The target is a bacterial acyl carrier protein.

Target sequence: MNDQQQRVFALIAEQLAVPEADISEGSRLVDDLGADSLDLVELTMALEEAFGLELSDDQADQLVTVGDVLSFLASAETTASH

Starting antibody Fv, numbered sequentially along each chain: VH: QVQLQQSGPGLVKPSGTLSLTCAVSGASVSSGLLFSWVRQSPGRGLEWIGGIFNKGILNYSPSLKSRVTMSVDQPKNQFSLHLTSVTAADTAVYYCARFSRRSAYWGQGTLVTVSS VL: DIQLTQSPSSLSVSVGDRVTITCRASQAINKKLAWYQQKPGKAPKLLLYAADRLESGVPSRFSGSGSGTDFTLTISSLQPEDFATYYCQHVSEYVFFGGGTKVEIK

Predicted complex (target, then binder):
């Protein structure tokens, strides 16, 4: 597990109040980890702050799994942070 | 730092309209977090009045729904409460607040007295 | 529609006592429950969120437990500054508060 992946898992565990051990790349934020719409807004804000980036509403809506979050951050590393 | 600053008159005549405004700094009223009005009558518990949910959906307490409207002024980053046909039972301290799953920010509170 | 029922409505206690306050939700809400402390003349202060997670700066004598419908706030050894009214809260597309529990000096 790389450093960025470990940071994302810890952040999701904190934001959704779930044990980090229950999280995998395949975990669905809503269906598996119990996020509601308020949780998703707050998670998006926490990701933006932690990684120095901005998500559009469309980009945030595409984050269905933990793996989607990781893929988004990986692609954001290839462009300048805002 | 997120801050909520309330404004509006503290005295309203019976059958009039109670109007309060909450100015938000450090966060956007269109963020999708729950911006709310809450009130508390003297010696009573907290009563949720209504809120902005999911970036623009206005939800109101069923018990107050017929008399309540809220509005958002995005350019000023403010949201407002209007409660019509007030009686002495509406005398309370009114708070604006922002709720999330893991945080809460409250305005300073405004005592609104309904009296002739 | 969700209802939060707090008990007791009031407690008369002494400094050093262990205090337990309960909140029951009318339907399952997982761990989506917050606890607030309110002192006279002040806005409520968030103590715990997610049923058992302490807000920053909240003393460790406060703890929470529960999942589903039954939740508990515990003060392990009451201090003079803990005399206050406590509320549970659940947030969804609506906000629900419990009726409050007044903790007062015996």
């Amino acid at each position: 597990m790389n450093d960025q992946q470990q940071r994302v898992f810890a952040l999701i565990a904190e934001q959704l109040a779930v044990p980090e051990a229950d999280i995998s790349e395949g975990s669905r934020l809503v269906d598996d980890l119990g996020a509601d719409s308020l949780d998703l807004v707050e998670l998006t804000m926490a990701l933006e702050e932690a990684f120095g980036l901005e998500l559009s509403d469309d980009q945030a809506d595409q984050l269905v799994t933990v793996g989607d979050v990781l893929s988004f951050l990986a692609s954001a590393e290839t462009t300048a942070s805002h | 730092q997120v801050q909520l600053q309330q404004s509006g008159p503290g005295l309203v005549k019976p059958s009039g309209t109670l109007s309060l405004t909450c100015a938000v700094s450090g966060a956007s009223v269109s963020s999708g977090l729950l911006f709310s009005w809450v009130r508390q009558s003297p010696g009573r518990g907290l009563e949720w009045i209504g809120g902005i949910f999911n970036k623009g959906i206005l939800n109101y307490s069923p018990s107050l729904k017929s008399r309540v409207t809220m509005s958002v002024d995005q350019p000023k980053n403010q949201f407002s409460l209007h409660l019509t046909s007030v009686t002495a039972a509406d005398t309370a301290v009114y708070y604006c607040a922002r709720f999330s799953r893991r945080s809460a920010y409250w305005g300073q509170g405004t005592l609104v007295t309904v009296s002739s | 529609d969700i209802q939060l029922t707090q008990s007791p409505s009031s407690l008369s206690v002494s400094v050093g006592d262990r205090v337990t306050i309960t909140c029951r939700a009318s339907q399952a809400i997982n761990k989506k429950l917050a606890w607030y402390q309110q002192k006279p003349g002040k806005a409520p202060k968030l103590l715990l969120y997610a049923a058992d997670r302490l807000e920053s700066g909240v003393p460790s004598r406060f703890s929470g437990s529960g999942s589903g419908t039954d939740f508990t706030l515990t003060i392990s050894s009451l201090q003079p500054e803990d005399f206050a009214t406590y509320y549970c809260q659940h947030v969804s597309e609506y906000v629900f508060f419990g009726g409050g529990t007044k903790v007062e000096i015996k």

All structures and binding effects described here are inferred by computation, and none has been observed experimentally.

In the first step, binding with the replacement of heavy arginine 101 to alanine is predicted to worsen. In the starting design, this CDR-H3 arginine forms salt bridges with target Asp36 and Asp39, and its backbone hydrogen-bonds to target Glu42. With alanine, the complex cannot be modelled reliably. A methyl group probably leaves the two aspartates without a polar partner. The starting design remains the template, the best design so far, on which the next replacement is made.

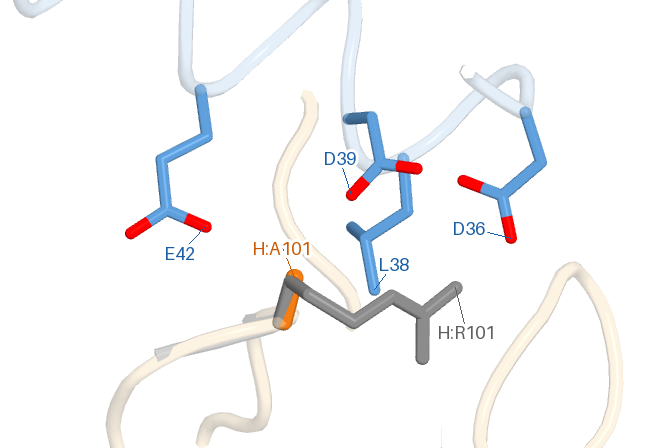
Heavy arginine 101 to alanine, with the old side chain in gray, the new one in orange, and target Asp36, Leu38, Asp39 and Glu42 in blue. Here and below, any dashes link polar atoms that lie close in one sampled model; some don't hold up in repeat predictions, and the text doesn't count them.

For the binder carrying heavy serine 31 to valine, the predicted association with the target is on par with the template. This CDR-H1 serine only grazes target Val41, whereas valine rests against target Met45. The new hydrophobic contact is chemically reasonable but apparently adds little, and serine is retained.

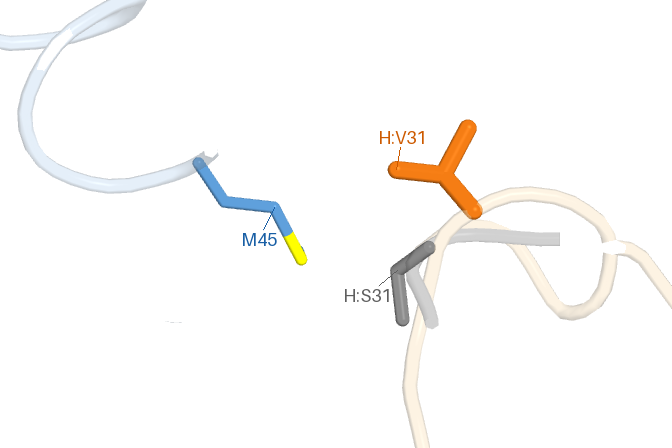
Heavy serine 31 to valine beside target Met45, with the old binder superposed on the new pose.

The binder is next modified by heavy arginine 102 to methionine, and its computed affinity holds steady. The CDR-H3 arginine lies against target Glu14 and Gln15, forms a salt bridge with Glu14, and hydrogen-bonds through its backbone to target Glu42. Methionine keeps only the packing against Glu14. Elsewhere, heavy Phe53 gains contact with target Ser37, and heavy Leu33 loses contact with target Val41. The salt bridge thus appears dispensable, but the replacement offers no advantage and is not kept.

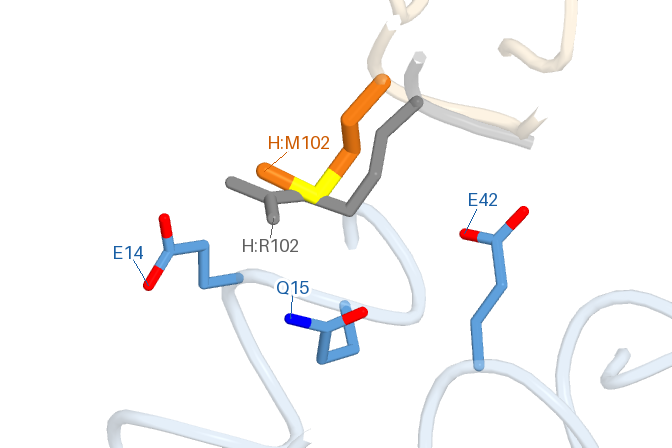
Heavy arginine 102 to methionine, with target Glu14, Gln15 and Glu42.

Introduced into the template, light arginine 53 to asparagine produces no net change in predicted binding. In CDR-L2, the arginine engages target Glu14 through both a salt bridge and a hydrogen bond to its backbone, and also touches target Ala17. The shorter, neutral asparagine makes no persistent contact. As in the previous step, a charge pair with Glu14 seems to contribute little, perhaps because water competes well for it. The template is unchanged.

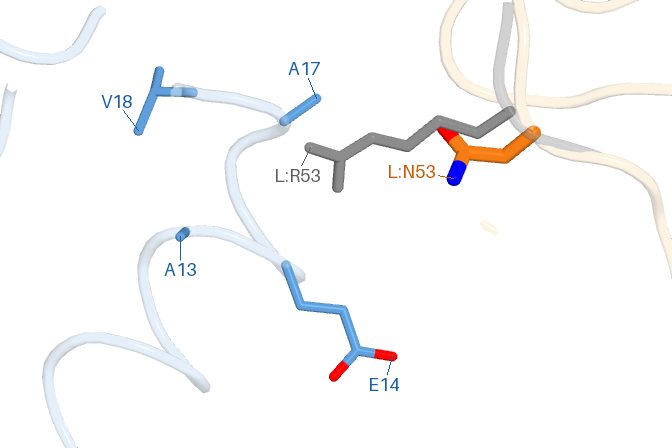
Light arginine 53 to asparagine, with target Ala13, Glu14, Ala17 and Val18.

The binder with heavy leucine 58 to lysine is predicted to outbind the template. Neither residue at this CDR-H2 position holds a lasting contact with the target. Heavy Phe53 now lies against target Ser37, but that contact also appeared with heavy Met102 and brought no net gain, so the contacts do not explain the result. One possibility is a longer-range attraction between the added positive charge and this acidic protein. The design with heavy Lys58 becomes the template.

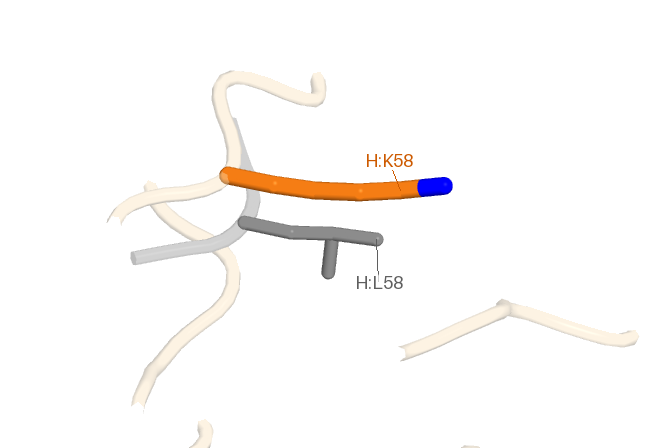
Heavy leucine 58 to lysine, with no target residue near enough to be drawn.

Light valine 91 to asparagine gives a binder that is likely on par with the template in the model. The CDR-L3 valine makes a hydrophobic contact with target Leu38, while asparagine merely brushes Leu38 and target Asp36. Light Glu93 gains a hydrogen bond to target Ser37, which may offset the looser packing. Valine is retained.

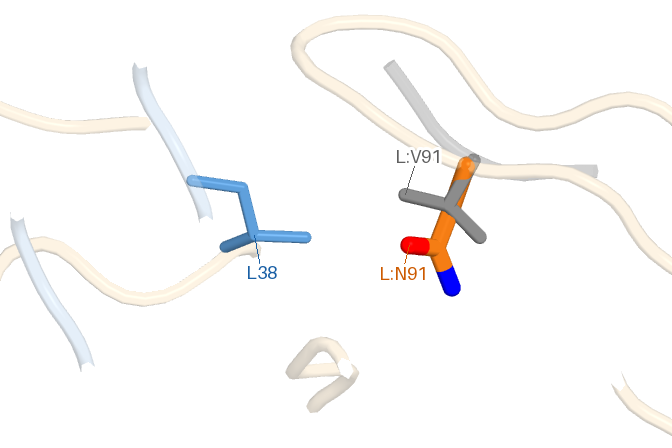
Light valine 91 to asparagine, beside target Leu38.

Predicted binding with light tyrosine 49 to glutamate holds. This framework tyrosine has only a glancing contact with target Glu14, and glutamate has no consistent contact at all. The hydrogen bond between light Glu93 and target Ser37 appears again. The position seems peripheral enough to tolerate a negative charge even against an acidic target. The replacement is not carried forward.

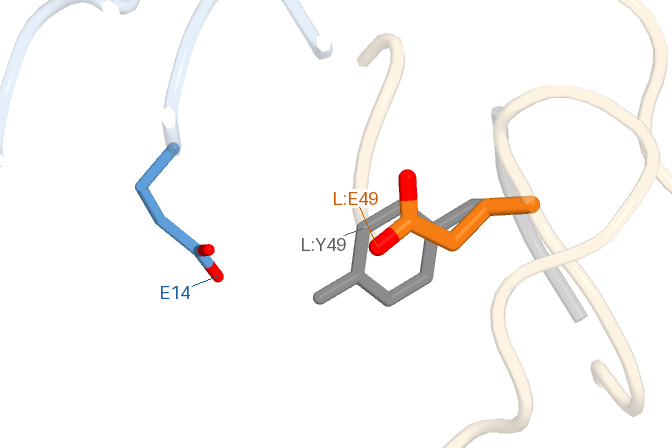
Light tyrosine 49 to glutamate, near target Glu14.

For the binder carrying heavy lysine 55 to tyrosine, the modelled association is disfavored relative to the template. This CDR-H2 lysine, paired with target Asp57 in the starting design, forms a salt bridge with target Asp61 in the current template. Tyrosine loses that bridge and only skims Asp57. A neutral aromatic ring is presumably a poor match for two neighboring carboxylates, and the template keeps its lysine.

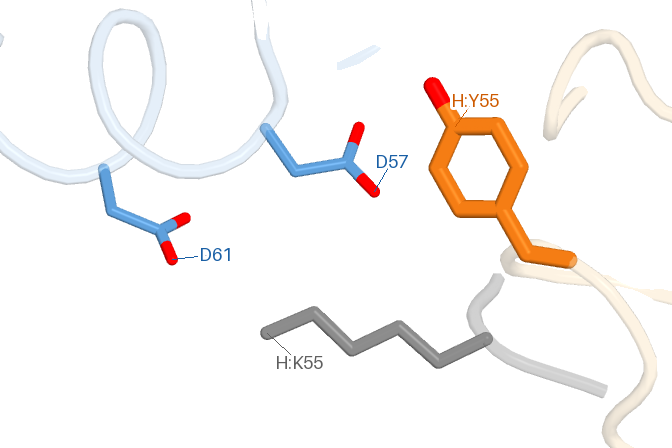
Heavy lysine 55 to tyrosine, with target Asp57 and Asp61.

When the same position is modified by heavy lysine 55 to arginine, the computed affinity rises. Where lysine pairs with target Asp61 alone, arginine forms salt bridges with both Asp57 and Asp61. It also lies along Asp57 and hydrogen-bonds to that residue's backbone. The guanidinium group offers several hydrogen-bond donors over a broad face, which probably lets it serve both aspartates at once. Heavy Arg55 joins heavy Lys58 in the template.

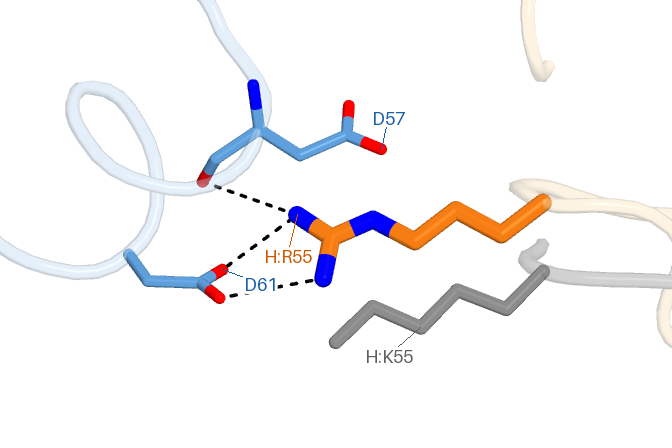
Heavy lysine 55 to arginine, with target Asp57 and Asp61.

Introduced into this template, heavy arginine 101 to asparagine leaves predicted binding essentially unchanged. The salt bridges to target Asp36 and Asp39 disappear, but asparagine hydrogen-bonds to Asp39, fits against target Leu38 and preserves the backbone hydrogen bond to target Glu42. Set beside the alanine result, this suggests that a well-placed polar group with some packing can stand in for the charge. Arginine stays in the template at this step.

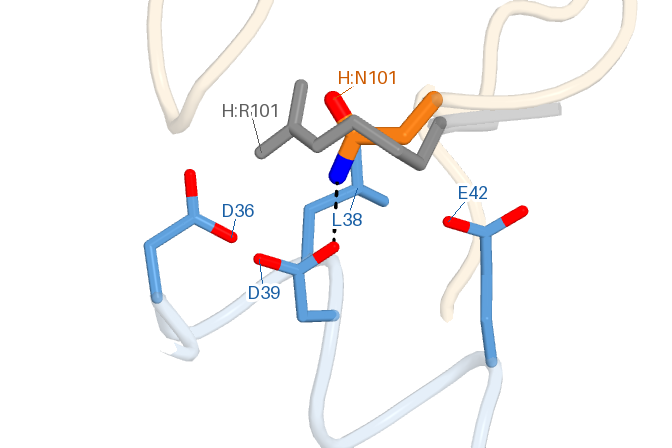
Heavy arginine 101 to asparagine, with target Asp36, Leu38, Asp39 and Glu42.

The binder with heavy glycine 32 to serine is predicted to underperform the template by a wide margin. The CDR-H1 glycine is only just in contact with target Val41, and serine presses against it. Heavy Arg101 gains contact with target Leu38, while target Glu42 loses its hydrogen bond to heavy Ser100 and its packing with heavy Arg102. These shifts alone do not clearly account for so large a loss. The site may lack room for a side chain, or the loop may need a backbone conformation that favors glycine. Glycine is retained.

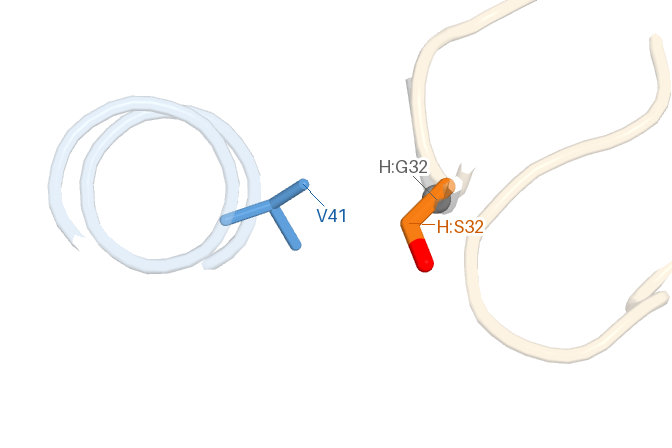
Heavy glycine 32 to serine, beside target Val41.

Heavy serine 100 to lysine yields what is likely a poorer binder than the template, according to the model. The CDR-H3 serine hydrogen-bonds to target Glu42. Lysine lies against that glutamate but forms neither a hydrogen bond nor a salt bridge, despite its complementary charge. The longer side chain may not fit in a way that brings its amine to the carboxylate. The replacement is dropped.

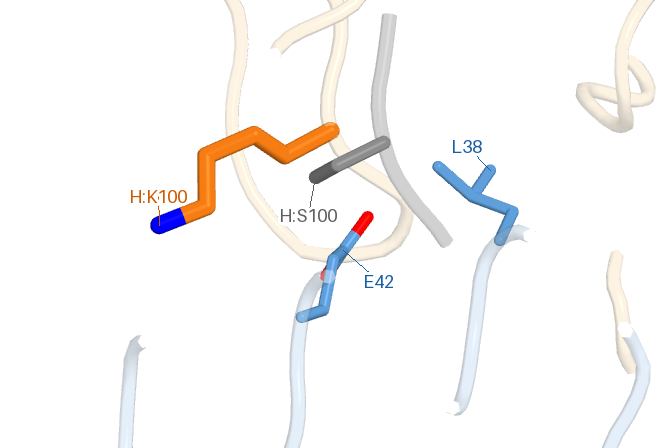
Heavy serine 100 to lysine, with target Leu38 and Glu42.

Binding with light lysine 32 to tyrosine is predicted to worsen sharply. The CDR-L1 lysine forms salt bridges with target Asp36 and Asp39 and a hydrogen bond to the backbone of target Gly34. Tyrosine trades all of these for a hydrogen bond to the backbone of target Leu16. In addition, heavy Arg102 loses its packing with target Gln15 and Glu42, and light Arg53 its packing with target Ala17. The ring probably both deprives the acidic cluster of a counter-charge and disturbs the surrounding fit. Lysine is retained.

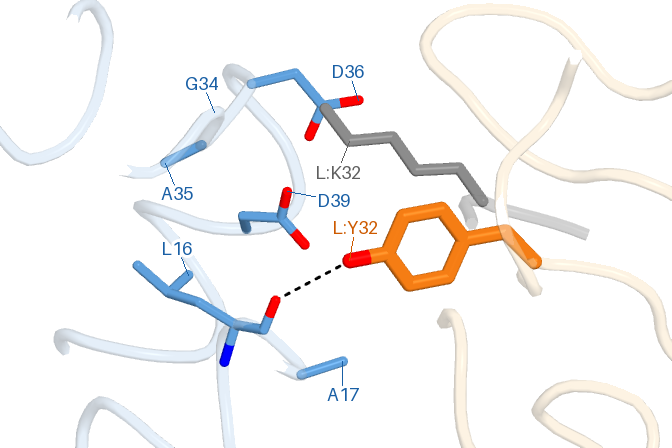
Light lysine 32 to tyrosine, with target Leu16, Ala17, Gly34, Ala35, Asp36 and Asp39.

For the binder carrying heavy serine 100 to threonine, the computed association is less favorable than for the template. Threonine preserves the hydroxyl group, yet it only rests against target Glu42, without serine's hydrogen bond. Heavy Arg102 also loses its packing with Glu42. Together with the lysine result, this points to a tight site where even one extra methyl group is awkward. The template keeps serine.

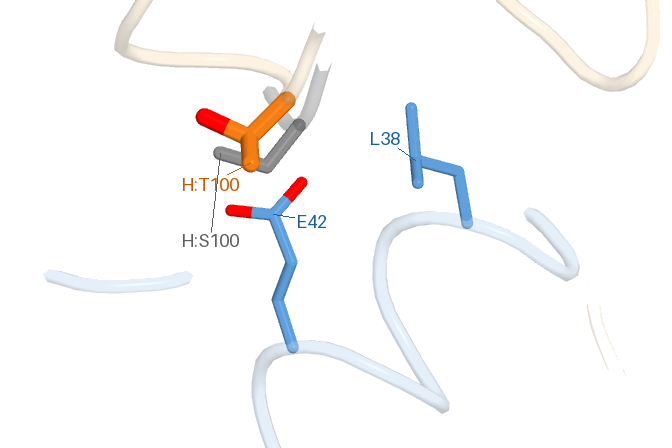
Heavy serine 100 to threonine, with target Leu38 and Glu42.

With the binder modified by heavy arginine 101 to lysine, its predicted affinity rises. Lysine retains the salt bridges to target Asp36 and Asp39 and the backbone hydrogen bond to target Glu42, and it adds close packing with target Leu38, Asp39 and Glu42. Light Ser92 also comes to rest against Asp36. The slimmer lysine appears to settle more snugly while supplying the same charge. Glu42 loses its packing with heavy Arg102 and its hydrogen bond to heavy Ser100, so neither seems essential, and the preference for serine may mainly reflect its size. Heavy Lys101 enters the template.

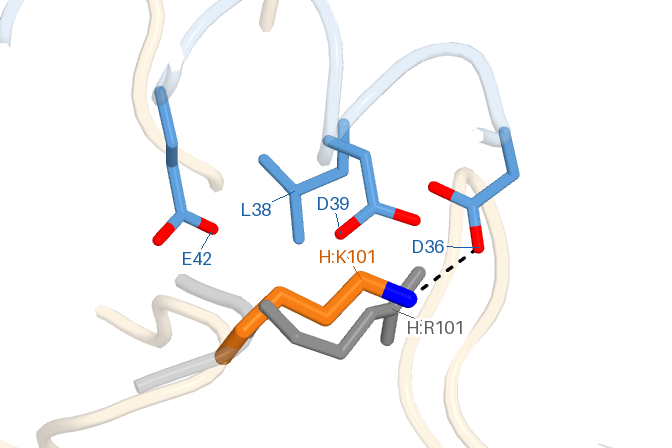
Heavy arginine 101 to lysine, with target Asp36, Leu38, Asp39 and Glu42.

Introduced into the updated template, heavy lysine 101 to tyrosine produces a large loss in predicted binding. Lysine's salt bridges and close fit give way to a complex with no dependable placement, so no new contacts can be assigned. Since neutral asparagine is tolerated here, lost charge is unlikely to be the whole reason. The rigid ring is probably too bulky to present its hydroxyl to target Asp39. Lysine is retained.

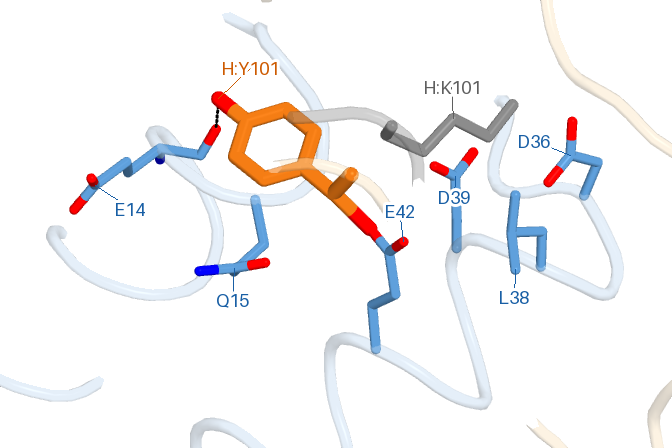
Heavy lysine 101 to tyrosine, with target Glu14, Gln15, Asp36, Leu38, Asp39 and Glu42.

The best design overall combines three heavy-chain replacements: leucine 58 to lysine, lysine 55 to arginine, and arginine 101 to lysine. It is predicted to bind far better than the starting design, and its interface is modelled with confidence.

Final sequence: VH: QVQLQQSGPGLVKPSGTLSLTCAVSGASVSSGLLFSWVRQSPGRGLEWIGGIFNRGIKNYSPSLKSRVTMSVDQPKNQFSLHLTSVTAADTAVYYCARFSKRSAYWGQGTLVTVSS VL: DIQLTQSPSSLSVSVGDRVTITCRASQAINKKLAWYQQKPGKAPKLLLYAADRLESGVPSRFSGSGSGTDFTLTISSLQPEDFATYYCQHVSEYVFFGGGTKVEIK

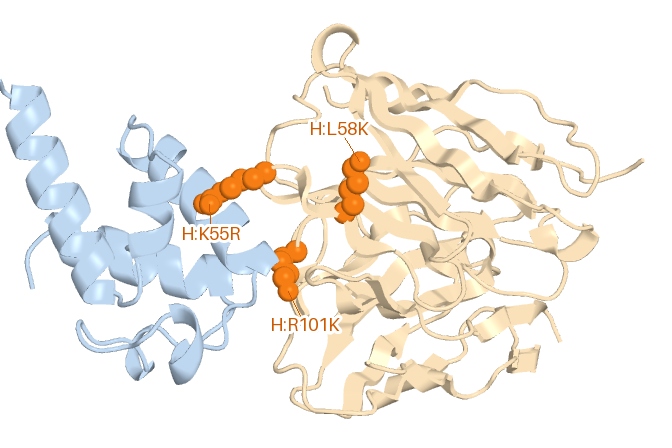
The final complex, with the target in pale blue, the binder in pale orange, and the side chains that differ from the start as orange spheres.

Against this target, the predictions favor positive side chains shaped to fit two acidic sites. Target Asp36 and Asp39 are best served by lysines at light 32 and heavy 101, where a slim, flexible chain can also lie against target Leu38 and Glu42. Target Asp57 and Asp61 favor arginine at heavy 55, which reaches both. Lysine is also preferred to leucine at heavy 58, although it makes no stable contact. Around these charge pairs, heavy Leu33, Phe53 and Asn54 and light Val91 cover the target's helical surface from Ser37 to Met45.

The predictions argue against tyrosine at any of the three charge-pairing positions, alanine at heavy 101, and enlarging heavy Gly32 or Ser100. Positive charge is therefore useful only where it fits. The individual salt bridges to target Glu14 appear expendable, and the replacements tried at heavy 31, light 49 and light 91 make little difference to computed binding.